The surface this binder covers is built around a helix near the start of the target chain, flanked by a loop from the middle of the sequence and by the C-terminal tail. It mixes small aliphatic side chains with charged ones and tryptophans. The target is a bacterial protein containing a methylated-DNA-[protein]-cysteine S-methyltransferase DNA-binding domain, and the binder is a nanobody.

Target sequence: MPRKDSKASADAQFRARVLELVAQIPRGKVVTYGQVATMVDSPRSARAVGGVLSGLKSGPPTELPWHRVINSRGGVSAPNEPHRFQVQRALLEAEGVVFRENGTCDLKAFRWVAQGWSWE

Starting nanobody sequence: DVQLQESGGGLVQAGGSLRLSCAASGSTSDIVSMGWWRQAPGKEREFVARILLDGSKGLADSVKGRFTISIDSAENTLALQMNRLKPEDTAVYYCFALTNRRYWGQGTQVTVSS

Folding the sequences together gives this model.
């Protein structure tokens, strides 16, 4: 449903694109924050992607697979929250993602190649 | 909560056309996008097309140039026009709406005979 163009509308549009992309990440695949930012036509906005996803993690319960978004080294980003790191890793492992001892997965093996993803 | 009702599925010969519709009702003001996914026998559900609240659209490469997604705002319905159908397009097609949750329709069968 179209909405008015305003500052609040622009933030809502960015959030909508991030949420839509995240909703489409297949089970057993991952994307990086930078990949999400690039795919929503805001390649310098990886931190803002993190902000959107942080709202999902701490807000009302969600079915959206925020856990499938990881850092550029193939690891989960929870430096001060070991609980969140274990939850995110456990969710990914249940989907078949394999983590090395250093806490990273092989991005070449598990990164979603979003063929067919485009904006018109 | 959002309710989705699909229609328009059926049997069609290869090369033919079909139009799917999806009516959304309930708490529709929170919808950030709508779209279509499909699931063929023995395969995982796959993305087909989406449309966002700003009107921007996305389609899977496998359907680009053949499928068109649109919203009829007067009737609050999502449509998928499917042209030049191939047997590979045979699947259950699910209407999808996104808020902070994912909402799915019941699915409508599309069967493309060779």
């Amino acid at each position: 449903m179209p909405r008015k163009d305003s500052k609040a509308s622009a933030d809502a549009q960015f959030r909508a694109r991030v949420l839509e992309l995240v909703a489409q990440i297949p089970r057993g695949k991952v994307v990086t924050y930078g990949q999400v930012a690039t795919m929503v036509d805001s390649p310098r906005s990886a931190r803002a992607v993190g902000g959107v996803l942080s709202g999902l993690k701490s807000g009302p319960p969600t079915e959206l697979p925020w856990h499938r978004v990881i850092n550029s080294r193939g690891g989960v980003s929870a430096p001060n929250e070991p609980h969140r790191f274990q939850v995110q890793r456990a969710l990914l492992e249940a989907e078949g993602v394999v983590f090395r001892e250093n806490g990273t997965c092989d991005l070449k093996a598990f990164r979603w190649v979003a063929q067919g993803w485009s904006w018109e | 909560d959002v309710q989705l009702q699909e229609s328009g599925g059926g049997l069609v010969q290869a090369g033919g056309s079909l139009r799917l519709s999806c009516a959304a009702s309930g708490s529709t003001s929170d919808i950030v996008s709508m779209g279509w996914w499909r699931q063929a026998p023995g395969k995982e559900r796959e993305f087909v097309a989406r449309i966002l609240l700003d009107g921007s659209k996305g389609l899977a490469d496998s359907v680009k140039g053949r499928f068109t997604i649109s919203i009829d705002s007067a009737e609050n319905t999502l449509a998928l026009q499917m042209n030049r159908l191939k047997p590979e397009d045979t699947a259950v097609y699910y209407c999808f709406a996104l808020t902070n949750r994912r909402y799915w329709g019941q699915g409508t069968q599309v069967t493309v005979s060779s």

None of these nanobodies has been made or assayed, and all structures and binding effects are computed. Residues are numbered sequentially along each chain, with no antibody numbering scheme.

In the starting model, the nanobody's Val32 and Ser33 in CDR1 meet the target helix at Ala16 and Glu20. CDR2 spans the helix and the tail around target Trp119, while CDR3 reaches from the helix to the loop at target Thr62, Glu63 and Leu64. Each candidate adds one mutation to the best design so far and is kept only if it improves on that design.

Following S56Y, the complex is predicted to be less stable than that of the starting design. Ser56, in CDR2, only grazes the target's Arg17 and Trp119, and the tyrosine variant yields no dependable binding geometry. A large aromatic ring may be more than this edge of the interface can accommodate.

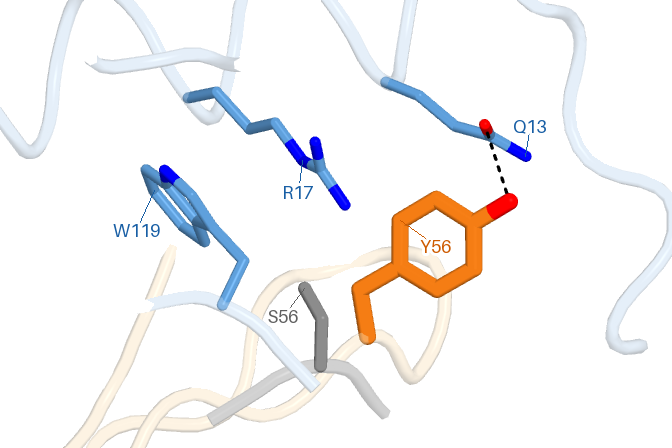
S56Y near target Gln13, Arg17 and Trp119, with the old side chain in gray, the new one in orange and target residues in blue. Throughout, dashed lines are the polar contacts of just the one model drawn; some don't hold up in repeat predictions, and the text doesn't count them.

With L98I installed, the nanobody is expected to be a superior binder, and the mutation is carried forward. Leu98, in CDR3, lies against the target's Leu19, Glu20, Ala23 and Leu64. Isoleucine retains only the Glu20 contact, and the nanobody's Ser33 loses its hydrogen bond to that glutamate. These contacts do not explain the gain, although a β-branched residue might help steady the base of CDR3.

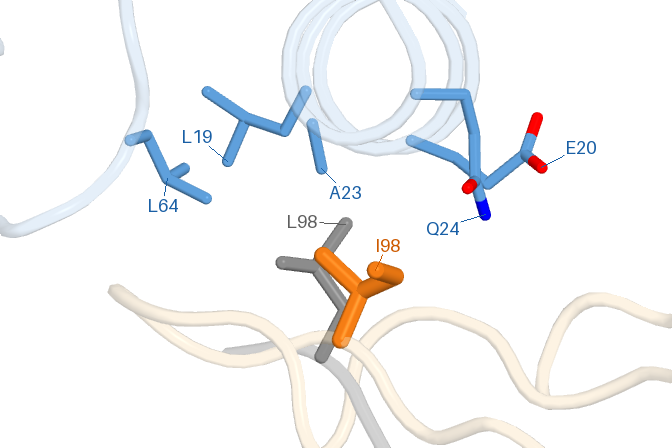
L98I beside target Leu19, Glu20, Ala23, Gln24 and Leu64.

For R50W, binding is expected to fall sharply relative to the best design so far. Arg50, in CDR2, forms a salt bridge with target Glu20, hydrogen-bonds to the backbone of Ser118 and rests against Trp117 and Trp119. The variant cannot be placed reliably on the target. Tryptophan offers surface but no charge, so it probably cannot link helix and tail as arginine does.

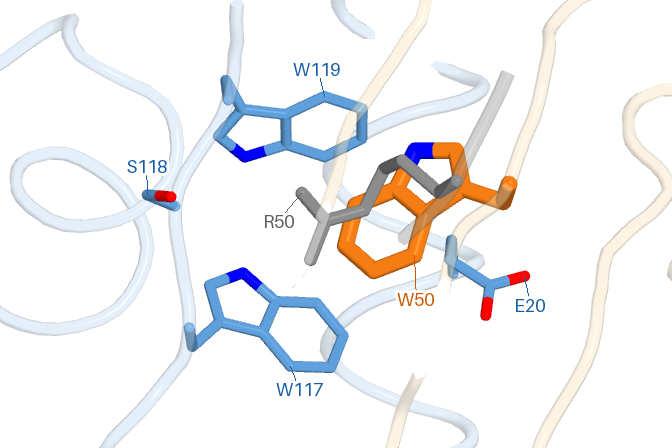
R50W among target Glu20, Trp117, Ser118 and Trp119.

The G58V mutation is predicted to be strongly affinity-reducing. Gly58, in CDR2, makes only glancing contact with the target's Ser118 and Trp119, and with valine the model settles on no clear arrangement. Light contact need not mean spare room: the absence of a side chain may be what lets the tail come close.

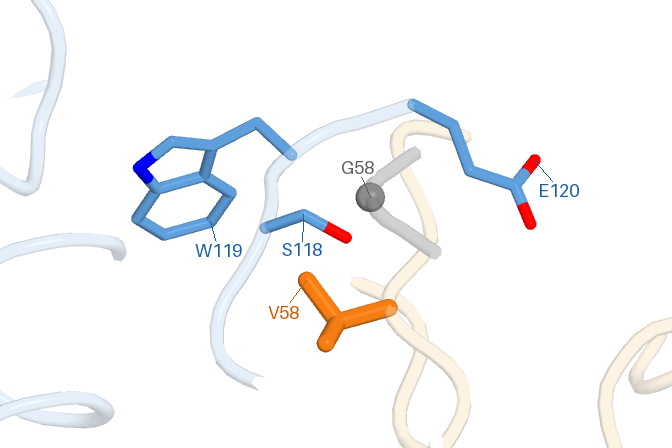
G58V next to target Ser118, Trp119 and Glu120.

When L52S is introduced, the modelled complex is much weaker. Leu52, in CDR2, nestles among the target's Ala16, Arg17 and Trp119, where helix and tail meet. No trustworthy pose emerges with serine, which is probably too short and too polar to cover this junction.

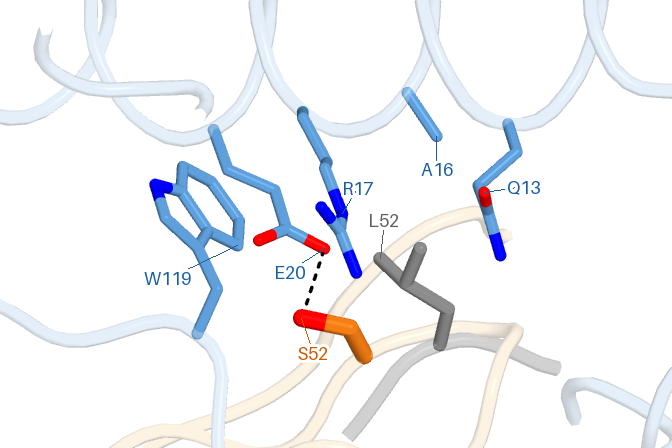
L52S facing target Gln13, Ala16, Arg17, Glu20 and Trp119.

In simulations, the G58N candidate is predicted to bind far less favorably than the best design so far. Glycine's faint contact with target Ser118 and Trp119 again gives way to an uncertain pose. Since polar asparagine fares as poorly as nonpolar valine, the likely issue is space, or a backbone conformation that suits glycine.

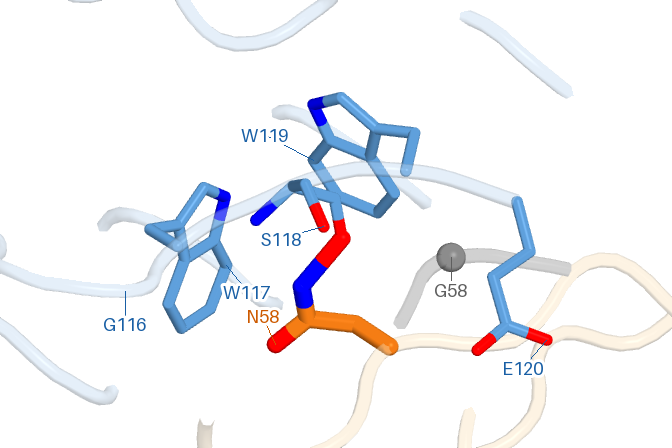
G58N alongside the target tail from Gly116 to Glu120.

Following I98S, the complex is predicted to be much less stable. The nanobody's Ile98 leans on target Glu20, whereas the serine variant has no well-defined position on the target. Leucine and isoleucine both support a complex, which suggests that this part of CDR3 needs aliphatic bulk against the helix.

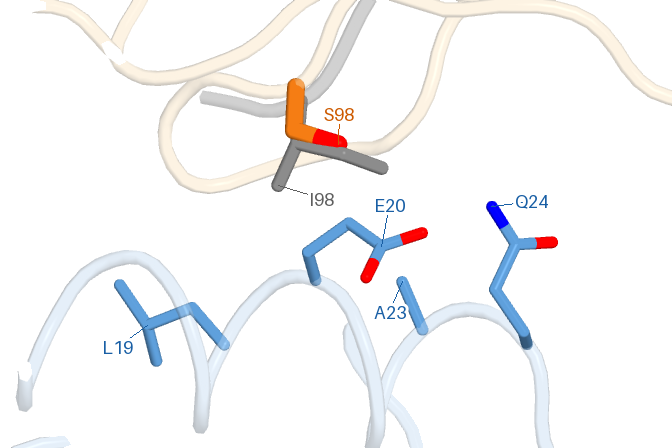
I98S, laid onto the earlier design's pose, near target Leu19, Glu20, Ala23 and Gln24.

With K57I installed, the nanobody is expected to be a markedly inferior binder. Lys57, in CDR2, lies along the target's terminal Glu120, and the two share a backbone-to-backbone hydrogen bond. The isoleucine model is too uncertain to assign contacts. Isoleucine could in principle keep that bond, so the cost may come from losing a positive charge beside the acidic chain end, or from branching close to the backbone.

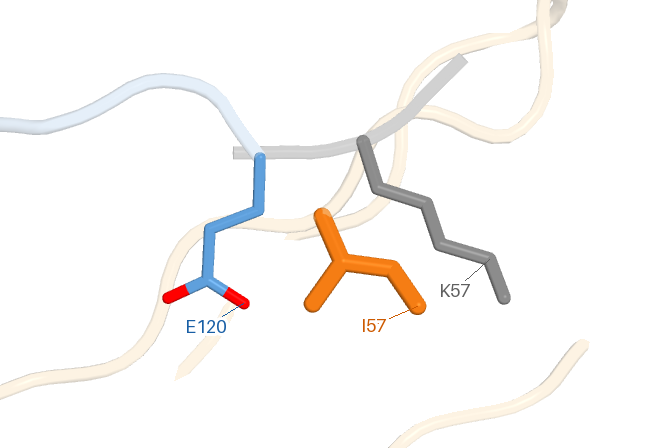
K57I beside target Glu120.

For R102W, a steep drop in binding is expected. Arg102, in CDR3, sits against target Ala23 and hydrogen-bonds to its backbone and to Gln24. With tryptophan, no convincing pose is found. A rigid indole is presumably a poor substitute for a flexible side chain that brings several hydrogen-bond donors to the end of a helix.

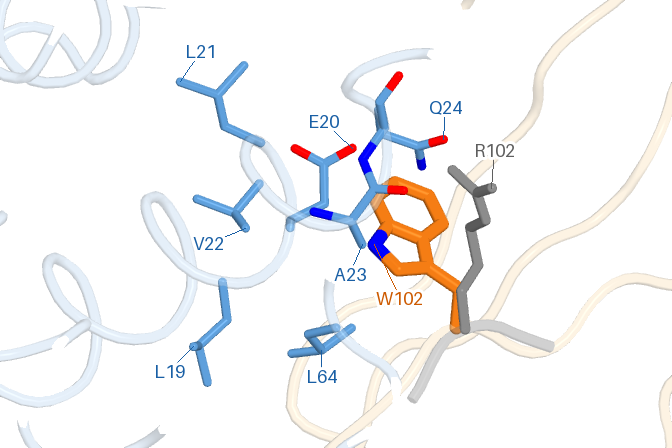
R102W, laid onto the earlier design's pose, near target Leu19 through Gln24 and Leu64.

The R102I mutation is likewise predicted to reduce affinity greatly. The isoleucine side chain cannot make arginine's hydrogen bonds to target Ala23 and Gln24, and the binding mode is again unresolved. Neither an aromatic nor an aliphatic residue serves, pointing to arginine's polar tip as the important feature.

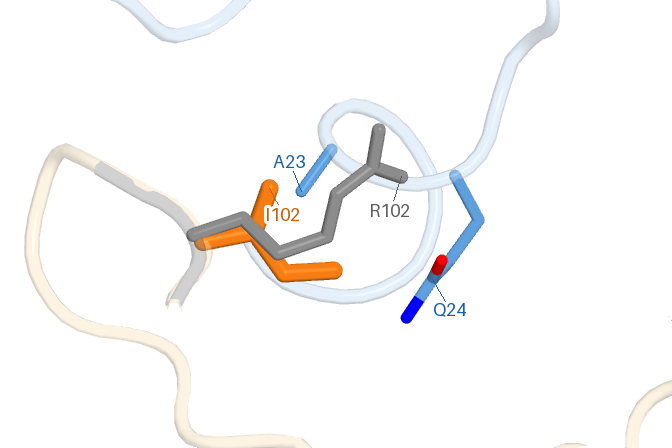
R102I, laid onto the earlier design's pose, near target Ala23 and Gln24.

When R101Y is introduced, the computed complex is far weaker. Arg101, in CDR3, rests on the target loop and forms a salt bridge with Glu63. The tyrosine variant cannot be docked with any certainty, plausibly because a neutral ring leaves that carboxylate without its counter-charge.

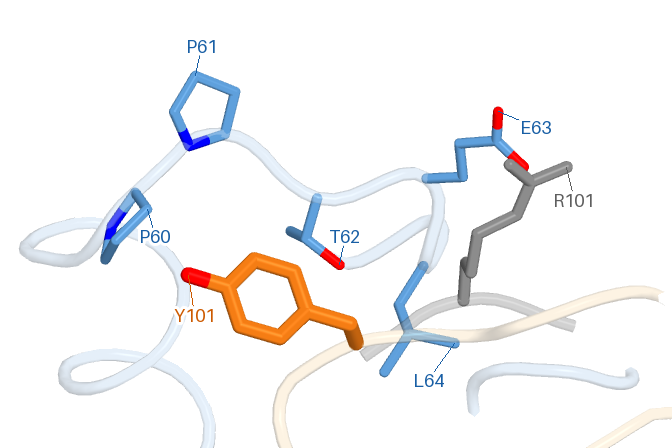
R101Y beside the target loop from Pro60 to Leu64.

In simulations, the M34T candidate is predicted to bind more favorably, and it becomes the best design so far. Neither methionine nor threonine at this CDR1 position touches the target consistently, yet the pose shifts. The nanobody's Ser33 regains its hydrogen bond to target Glu20, Leu53 reaches Ala16, and Arg102 meets Leu64. Meanwhile its Arg50 leaves target Trp117, and its Asn100 loses a backbone hydrogen bond to Thr62. Position 34 usually points into a nanobody's core, so the smaller residue probably acts indirectly by reseating the loops.

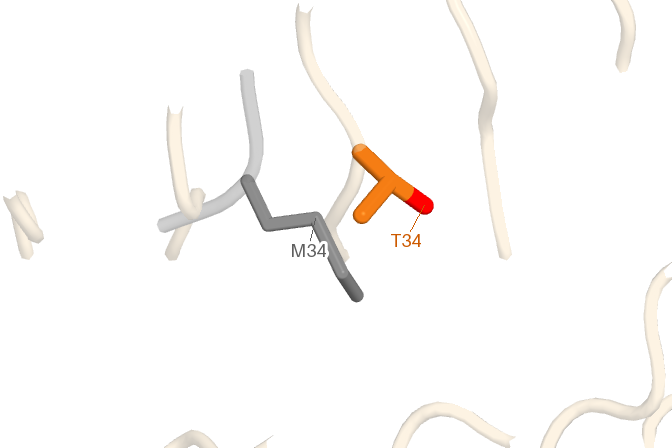
M34T, with no target residue close enough to be drawn.

Following L53W, the complex is predicted to be about equally stable, so leucine stays. In CDR2, Leu53 touches target Ala16, while tryptophan reaches Ala12, a helical turn away, and the pose moves. The nanobody's Asp54 and Ser56 gain hydrogen bonds to target Gln13, and its Trp37 meets Trp117. Contacts of its Phe47 with target Gln24 and its Leu52 with Glu20 are among those lost. The gains and losses appear to cancel.

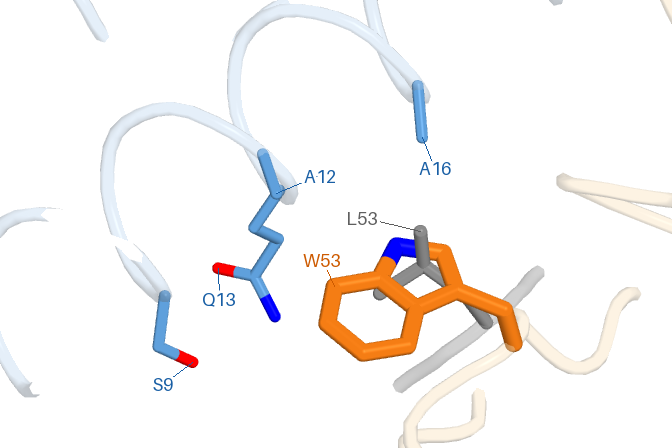
L53W along target Ser9, Ala12, Gln13 and Ala16.

With V32Y installed, the nanobody is expected to be a much poorer binder. Val32, in CDR1, sits on target Ala16, and tyrosine keeps that contact while extending to Leu19. However, the nanobody's Ile98 loses target Leu19, Leu53 loses Ala16, and Ser33 loses its hydrogen bond to Glu20. New interactions of its Arg50 with target Trp117 and its Asp54 with Gln13 do not compensate. The ring seems to win its extra contact by displacing its neighbors.

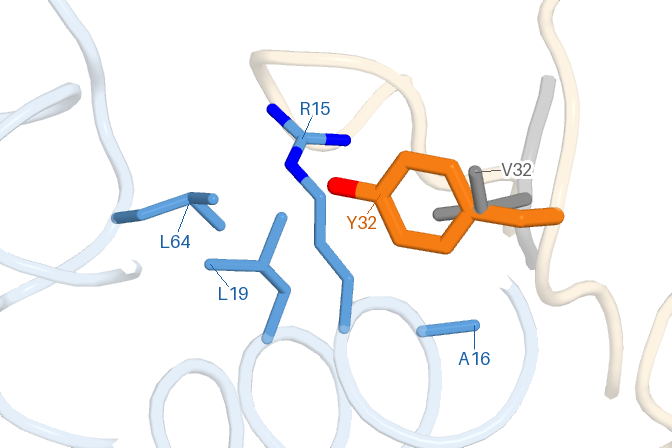
V32Y near target Arg15, Ala16, Leu19 and Leu64.

For S56V, binding is expected to rise substantially, and the mutation is carried forward. Where the nanobody's serine only brushes target Trp119, valine sits firmly against it. The nanobody's Arg50 gives up its salt bridge to target Glu20 and moves its hydrogen bond from the backbone of Ser118 to that of Trp119. Its Ile98 also leaves Glu20, while its Thr99 gains a backbone hydrogen bond to target Arg15 and its framework Asn76 reaches Met1. A compact hydrophobe probably suits the indole surface, where tyrosine may have been too large, though the wider rearrangement could share in the gain.

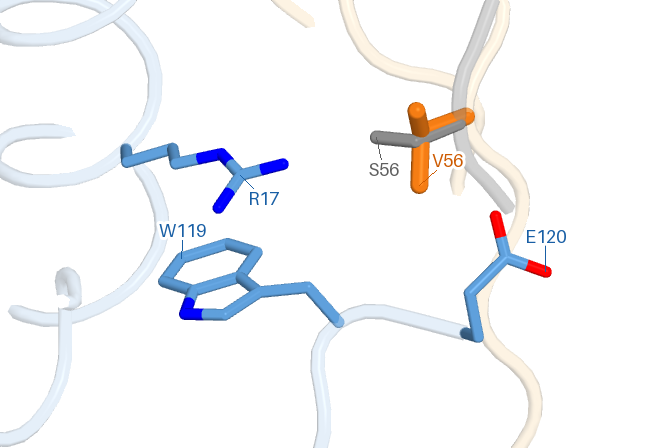
S56V among target Arg17, Trp119 and Glu120.

The V56D mutation is predicted to be heavily affinity-reducing. It replaces the nanobody's nonpolar contact with target Trp119 by a carboxylate of similar size, and no credible pose remains. Although target Arg17 is nearby, a negative charge beside the indole and the acidic Glu120 is probably unfavorable.

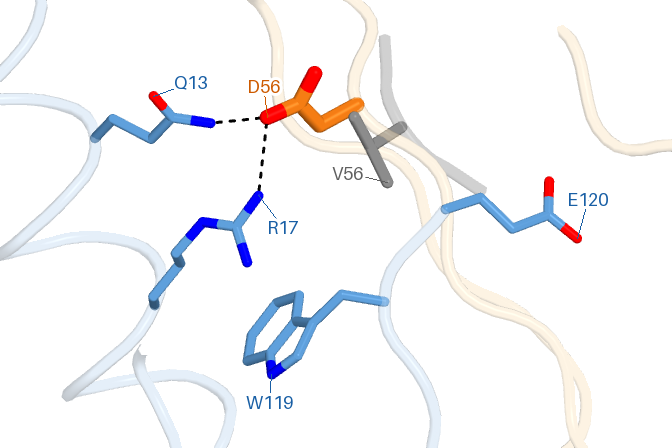
V56D among target Gln13, Arg17, Trp119 and Glu120.

When I31T is introduced, the modelled complex is weaker. In the best design so far, Ile31 of CDR1 lies against the target's Met1 and Pro2, whereas threonine makes no lasting contact. The nanobody's Asn76 also loses target Met1, and a restored salt bridge between its Arg50 and target Glu20 does not make up the difference. Isoleucine's nonpolar surface appears to help hold the target's N-terminus.

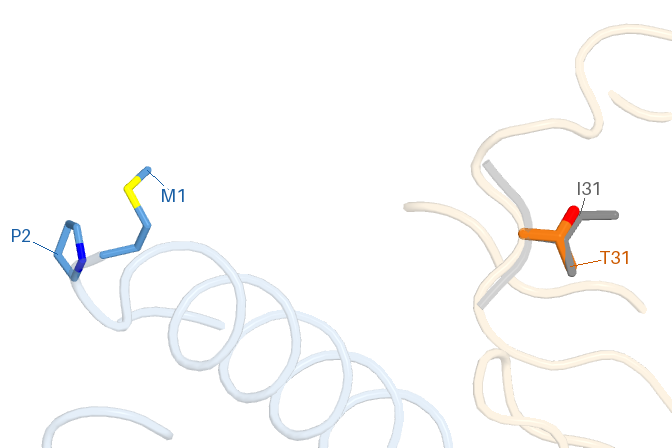
I31T beside target Met1 and Pro2.

In simulations, the L52Q candidate is predicted to bind far less favorably than the best design so far. The nanobody's Leu52 now contacts target Arg17, Glu20 and Trp119, and glutamine leaves the pose undetermined. Glutamine is much closer to leucine in size than serine is, so the two results together suggest a need for hydrophobic character as well as bulk.

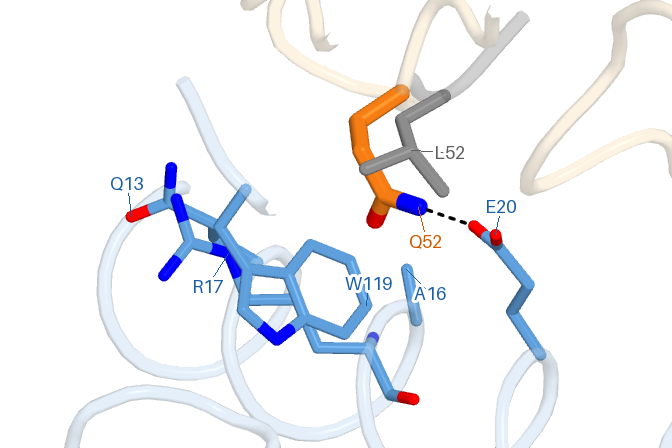
L52Q facing target Gln13, Ala16, Arg17, Glu20 and Trp119.

The best design overall is M34T+S56V+L98I, which is predicted to bind far better than the starting nanobody and has a confidently modelled interface.

Final nanobody sequence: DVQLQESGGGLVQAGGSLRLSCAASGSTSDIVSTGWWRQAPGKEREFVARILLDGVKGLADSVKGRFTISIDSAENTLALQMNRLKPEDTAVYYCFAITNRRYWGQGTQVTVSS

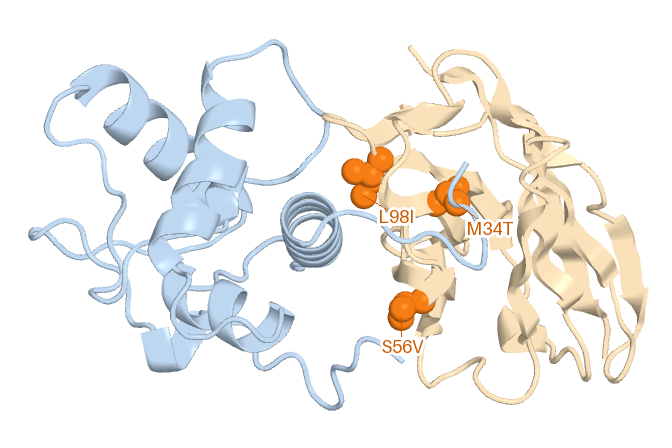
The whole final complex, with the target in pale blue, the nanobody in pale orange and the side chains that differ from the start as orange spheres.

Against this target, the predictions favor compact aliphatic side chains on the helix and the C-terminal tail. The nanobody's Leu52 and Val56 cover target Trp119, Val32 sits on Ala16, and Ile98 ends up against Leu19 and Leu64. Its Ile31 holds target Met1 and Pro2, though contacts with a possibly mobile chain end deserve caution. Threonine is preferred to methionine at nanobody position 34, probably for its effect on the pose, and it too touches target Pro2 in the final model.

Around these contacts, the predictions favor keeping the nanobody's basic residues: Arg50 between target Glu20 and Trp119, Lys57 near the tail, and Arg101 and Arg102 toward the loop bearing Thr62 and Glu63. In the final model, Arg102 supplies the salt bridge to target Glu63 and a hydrogen bond to the backbone of Ala23. Nanobody position 58 is best left as glycine.

The changes to avoid in the nanobody are polar residues at 31, 52 and 98, aspartate at 56, tyrosine at 32 or 56, and hydrophobic or aromatic replacements for the basic residues. Of the positions where a large ring is tried, only 53 accepts one, and it brings no predicted benefit.